# Reshaping a nanobody against a SigE family sigma factor

The target is a SigE family RNA polymerase sigma factor from Streptomycetaceae: MPGDEADFIEFAVSRQQSLYGLAFLLSGSREGAQDLTQTALARLFRYWRRASRAEDLDAYARTVLLRVFFAEKKRARRERAAHMLLDPPPPPDLPDLRLTVAAALDRLPPRTRAVVVLRYWADLSVEDTAAALGCSTGTVKTLSSRSRDRLRELLPDDLWKEHRHAG

The starting nanobody, numbered sequentially along its chain like the target: QVQLVESGGGLVQAGGSLRLSCGASGTTSSINRMGWYRQASGKQRELVASINLMDDEDYADSVKGRFTISRDNAKNTVYLQMNSLKPEDTAVYYCKAILSLGRRRYDYWGQGTQVTVSS

Structure prediction before any mutation:
Amino acid sequence: MPGDEADFIEFAVSRQQSLYGLAFLLSGSREGAQDLTQTALARLFRYWRRASRAEDLDAYARTVLLRVFFAEKKRARRERAAHMLLDPPPPPDLPDLRLTVAAALDRLPPRTRAVVVLRYWADLSVEDTAAALGCSTGTVKTLSSRSRDRLRELLPDDLWKEHRHAG
Amino acid sequence: QVQLVESGGGLVQAGGSLRLSCGASGTTSSINRMGWYRQASGKQRELVASINLMDDEDYADSVKGRFTISRDNAKNTVYLQMNSLKPEDTAVYYCKAILSLGRRRYDYWGQGTQVTVSS
Repeated sequence: MPGDEADFIEFAVSRQQSLYGLAFLLSGSREGAQDLTQTALARLFRYWRRASRAEDLDAYARTVLLRVFFAEKKRARRERAAHMLLDPPPPPDLPDLRLTVAAALDRLPPRTRAVVVLRYWADLSVEDTAAALGCSTGTVKTLSSRSRDRLRELLPDDLWKEHRHAG
Repeated sequence: QVQLVESGGGLVQAGGSLRLSCGASGTTSSINRMGWYRQASGKQRELVASINLMDDEDYADSVKGRFTISRDNAKNTVYLQMNSLKPEDTAVYYCKAILSLGRRRYDYWGQGTQVTVSS
């Protein structure tokens, strides 16, 4: 506990905003993002001694967050079969562009959403995205292509930034 | 560290069924994919089925429609339901877990369980 708790707190403080950003884009709500982030941080704390020895602690934390997200989607699917969903709450207090993007991402299937967020927000390579999700690079490329088409339909033209010259 | 324990192997008649189980323990929060491989006598180890953290399932062509992989997240356990077994399914079946942490990949293997299908 002595140095381990202080080290964890330093990590959590330094990474909380980026983990929350990832969680928000995945979950589509402030409450969901808060729950995902806190659950992920709790699991990182529980296994901190081993997690802190990881060569890439940020990748480790990301995997924990993704596992929590997909476990929650599986659970929510079962609960939705038993309940009617209420209307969504008012938009959270975030920049207008991020709110629009989050709403569009929420319309994507969870696995496609995860690829988009990892590739374009977290700036992971195709290979690193595939590794993080435990799937093939072909799957990442396919889902990336589908997501660009879908997001182009869902976002206003002015908000969709596409660099045609970029390869 | 991740430790993998298989169970459920044995002897079965052709056309029969078996269910393999693989329980994972240790630092399982970072597992990206789990699955089953098999190695018949004198052959190379081959993928049978795998499942990732998104519940995407992957199967070898030789087992599609006969084998089903599934996962119990609460117990960190993967299962392989093997139906319509054939003598060519005879092999040692190994559980595998993959942890991908950035550019480092860690593969963990179980000790294997024998499946024998008699004609």

Every structure and binding outcome here is a computed prediction, not a measurement.

## CDR3 near the target's D128

R103S presumably makes the binder inferior to the incumbent, which is the starting design. Arginine and serine both merely graze the target's D128, so the contacts don't explain the drop.

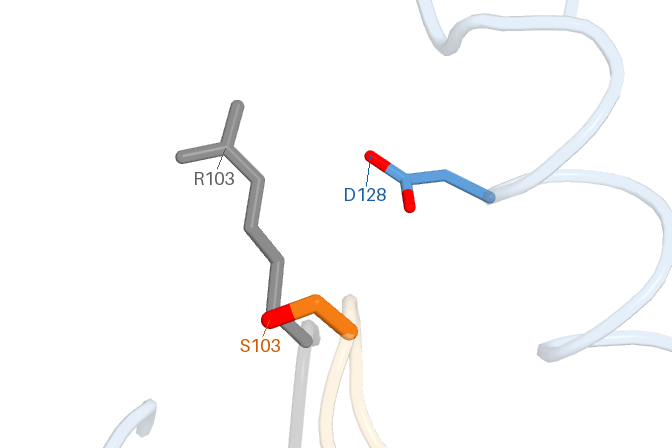
R103S beside the target's D128, with the old side chain gray, the new one orange and target residues blue. Only one of the repeated predictions is pictured each time, with dashes for its possible hydrogen bonds; the description keeps to bonds found in a majority of the models.

## CDR1 and CDR2 along the target's helices

The predicted affinity conferred by G26L and L53V trails the incumbent's. In CDR1, position 26 only brushes the target's Y47 either way. In CDR2, valine keeps leucine's packing against target residues R67, F70 and L133 and adds L66. No lost contact accounts for the result, and neither mutation can be singled out.

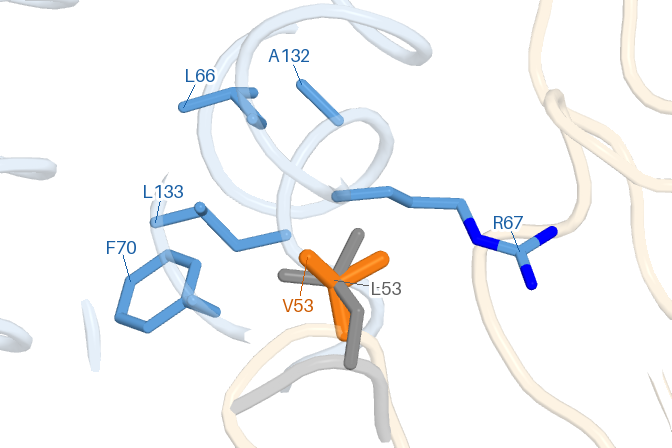
L53V among the target's L66, R67, F70 and L133.

Under S29E and L53I, the interface is expected to become stronger. E29 keeps serine's backbone hydrogen bond to the target's R67, adds a salt bridge with R43 and packs against Y47. I53 lies against the target's F70 and L133. An acid plausibly suits this arginine-rich surface, though the mutations share the credit. Both carry forward in the new incumbent.

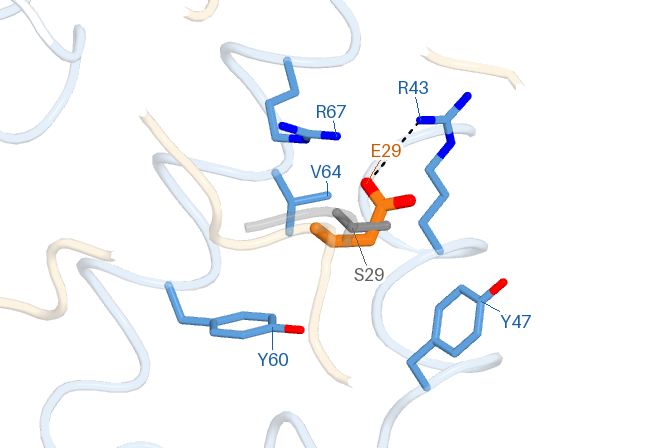
S29E with the target's R43, Y47 and R67.

## CDR3 around the target's E55 and Y60

The model suggests that L101G and Y106L leave affinity much lower than before. Glycine gives up L101's packing on the target's Y60, and leucine cannot make Y106's hydrogen bond to the target's E55. The binder's R104 also stops packing on E55, and its D55 loses a salt bridge with the target's K74. A new backbone hydrogen bond from binder S100 to target T63 apparently cannot compensate.

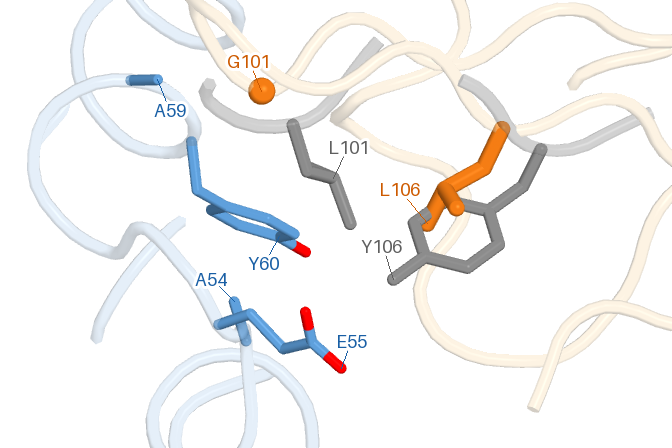
L101G and Y106L near the target's E55, A59 and Y60.

## CDR2 and position 32, around the target's L133

M54L presumably makes a far poorer binder than the incumbent. Methionine nestles among the target's F70, R111, L133 and C135, whereas the leucine variant has no reliable placement on the target. Both side chains are hydrophobic, so the site may need methionine's longer, flexible, unbranched shape.

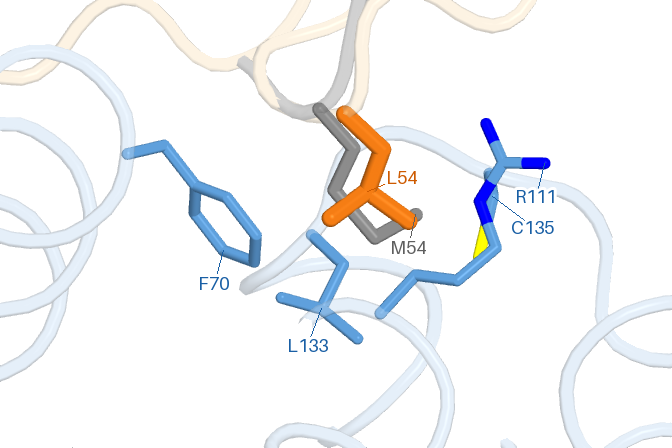
M54L among the target's F70, R111, L133 and C135.

The computed affinity with N32R, in CDR1, falls well short of the incumbent's. Asparagine hydrogen-bonds to the target's backbone at A131 and A132. Arginine keeps only the A131 bond, while packing against A131 and G134. A long, charged side chain may be hard to accommodate so close to the target's backbone.

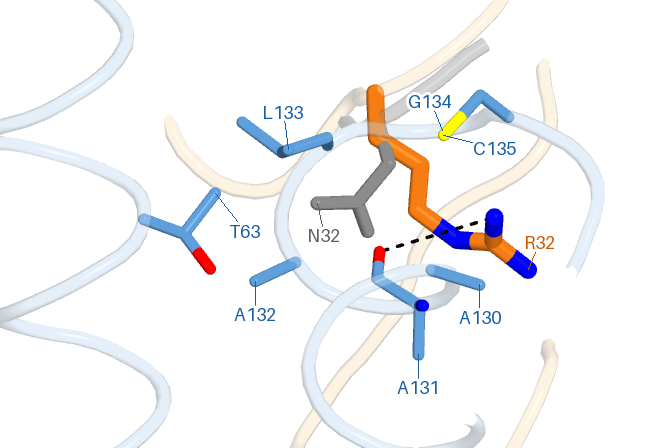
N32R beside the target's A131, A132 and G134.

Under I53G, the interface is predicted to become much weaker. Isoleucine covers the target's F70 and L133, and with glycine the model finds no convincing binding mode. Removing the side chain probably leaves this hydrophobic patch bare and loosens CDR2.

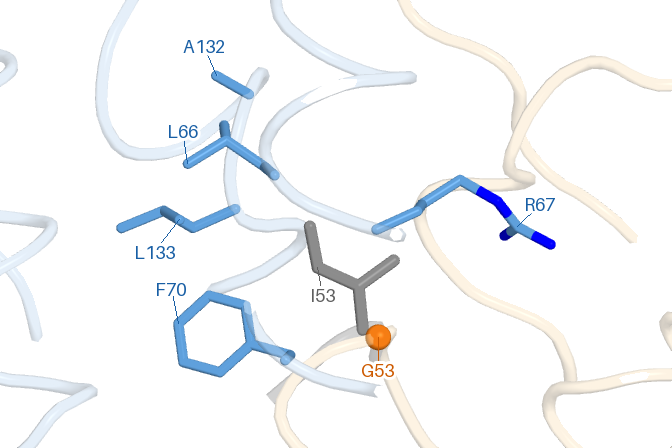
I53G, laid onto the earlier design's pose, with the target's L66, R67, F70 and L133.

The model puts affinity far lower after D56Y. The binder's D56 forms a salt bridge with the target's R111, which neutral, bulky tyrosine cannot replace, and the variant's position on the target becomes uncertain. That charge pair may help anchor CDR2.

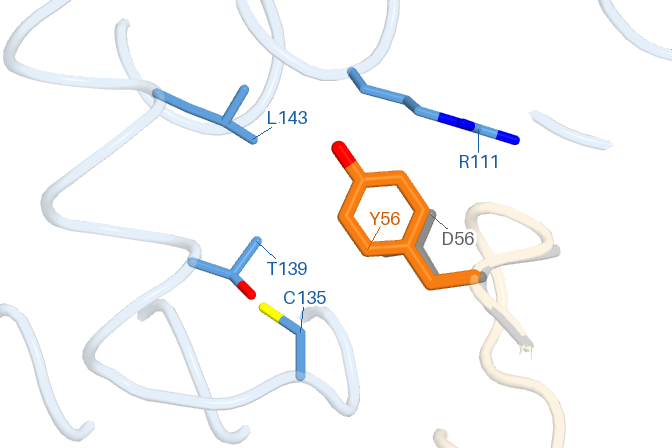
D56Y near the target's R111, C135, T139 and L143.

N32V is predicted to make the binder far superior to the incumbent. Valine gives up asparagine's hydrogen bonds to the target's backbone and rests against its G134. In CDR3, S100 gains a hydrogen bond to the backbone of the target's A131, and R103 gains a salt bridge with its D128. Unlike arginine, a compact nonpolar residue here may let the neighboring loop settle closer. N32V joins the incumbent.

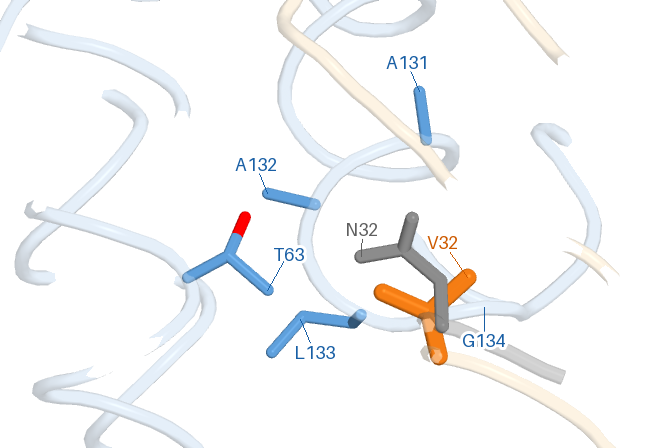
N32V beside the target's A131, A132 and G134.

## Polar contacts across the loops

The expected affinity with I31K and R104H lags far behind the incumbent's. In CDR1, I31 makes a backbone hydrogen bond to the target's R67, and in CDR3, R104 packs and forms a salt bridge with the target's E55. The variant yields no dependable complex. Lysine may be repelled by R67, and shorter, mostly neutral histidine may fail to hold E55, but the effects cannot be separated.

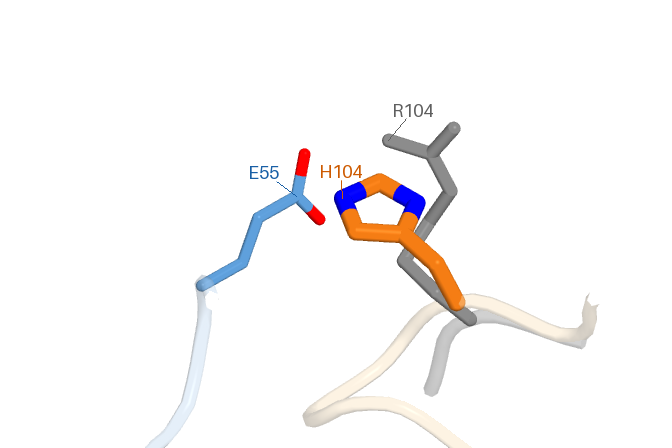
R104H, laid onto the earlier design's pose, near the target's E55.

With T28A and N52A, the modeled interface becomes much weaker. CDR1 position 28 skims the target's R67 before and after. In CDR2, alanine still packs on the target's G134 but loses asparagine's hydrogen bond to that residue's backbone. The missing bond is the likelier cause, although N52A is not tested alone.

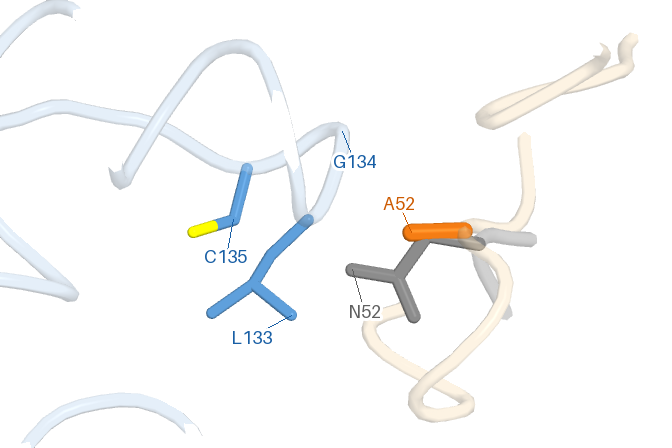
N52A beside the target's L133, G134 and C135.

The model suggests that E29F lowers affinity sharply. In the incumbent, this CDR1 glutamate forms salt bridges with the target's R43 and R67, bonds to R67 through the backbone and packs on Y47. Phenylalanine packs against R43, Y47 and V64 but makes none of the polar links. Aromatic packing seems a poor trade for charge pairing here.

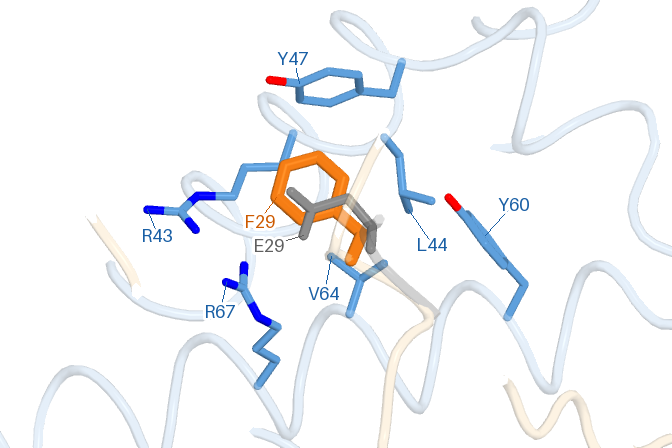
E29F among the target's R43, Y47, V64 and R67.

## Packing in CDR1 and CDR2

Together, T27Y, S30M and V32W presumably leave the binder far inferior to the incumbent. The original CDR1 residues rest on the target's R50, Y60 and G134, respectively. With all three enlarged, the model cannot place the binder with confidence. Crowding by tryptophan would fit the arginine result at position 32, but any of the three could contribute.

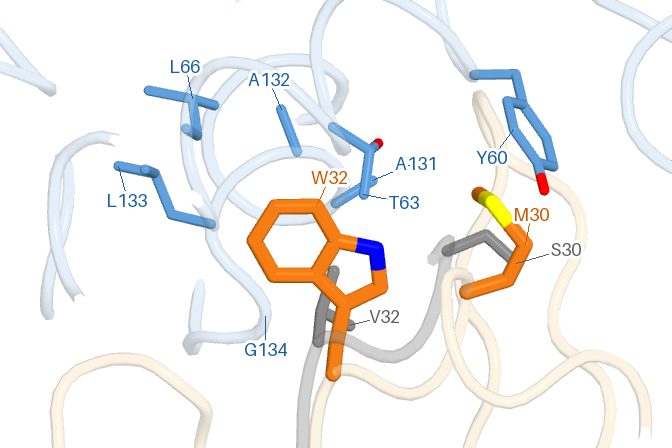
V32W and S30M near the target's Y60, T63 and G134.

The predicted affinity conferred by I53N, M54E and D56Y is far below the incumbent's. I53 and M54 normally share the target's F70 and L133, while the binder's D56 pairs with the target's R111. This variant puts polar groups on the hydrophobic patch, removes that pairing and has no credible docked structure. D56Y is already very costly alone, so the other mutations' shares are unknown.

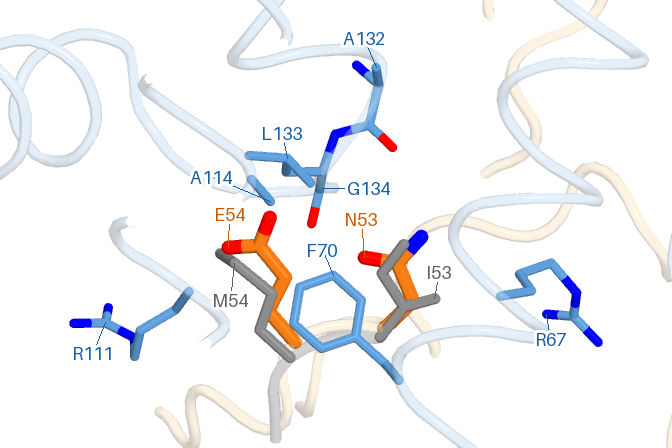
M54E and I53N, laid onto the earlier design's pose, with the target's F70, R111 and L133.

Under T28V, S30L and R103S, the interface is expected to grow stronger. V28 makes a backbone hydrogen bond to the target's R67, which threonine only grazed. L30 keeps serine's packing on the target's Y60 and extends it to T63, while S103 gives up the salt bridge with D128. The binder's E29 swaps its salt bridges with R43 and R67 for one with R50, its D55 gains one with R77, and its L101 adds packing on A59. Since R103S alone hurts the starting design, the CDR1 mutations are the likelier source of the gain, but none is isolated. All three carry forward.

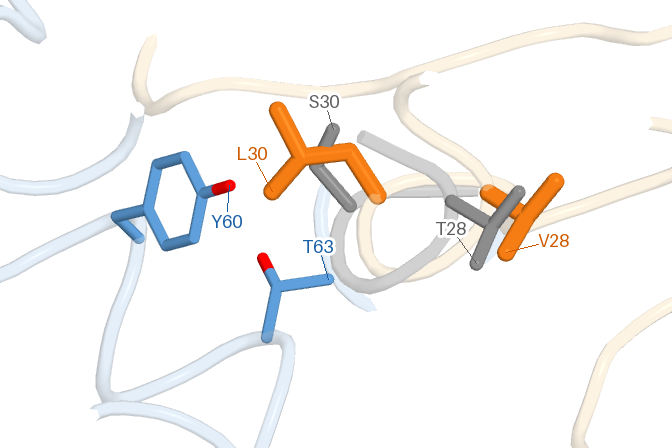
S30L and T28V with the target's Y60 and T63.

## What this target wants

The best design combines T28V, S29E, S30L, N32V, L53I and R103S. It has a confidently modeled interface and far better predicted binding than the start: QVQLVESGGGLVQAGGSLRLSCGASGTVELIVRMGWYRQASGKQRELVASINIMDDEDYADSVKGRFTISRDNAKNTVYLQMNSLKPEDTAVYYCKAILSLGSRRYDYWGQGTQVTVSS

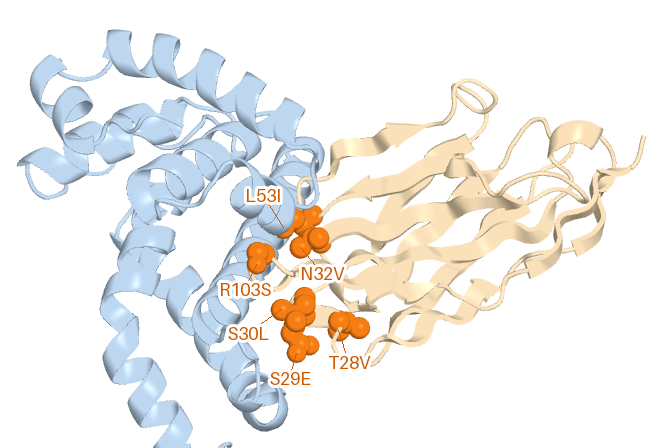
The whole final complex, with the target pale blue, the binder pale orange and side chains that differ from the start as orange spheres.

In CDR1, the predictions favor glutamate at 29, facing the target's arginines, and compact valine at 32, against its G134. The best design also has leucine at 30 on the target's Y60 and T63, and backbone hydrogen bonds from positions 28, 29 and 31 to its R67.

In CDR2, they favor isoleucine at 53 and methionine at 54 over the target's F70 and L133. Polar residues flank this pair: N52 bonds to the target's backbone, D55 pairs with its K74 and R77, and D56 with its R111. In CDR3, they support keeping L101 on the target's Y60 and R104 on its E55, though both are changed only alongside other mutations.

The clearest things to avoid, according to the model, are phenylalanine at 29, arginine at 32, glycine at 53, leucine at 54 and tyrosine at 56. Shape appears to matter as much as chemical class, since even a swap between similar hydrophobic residues can carry a large predicted cost.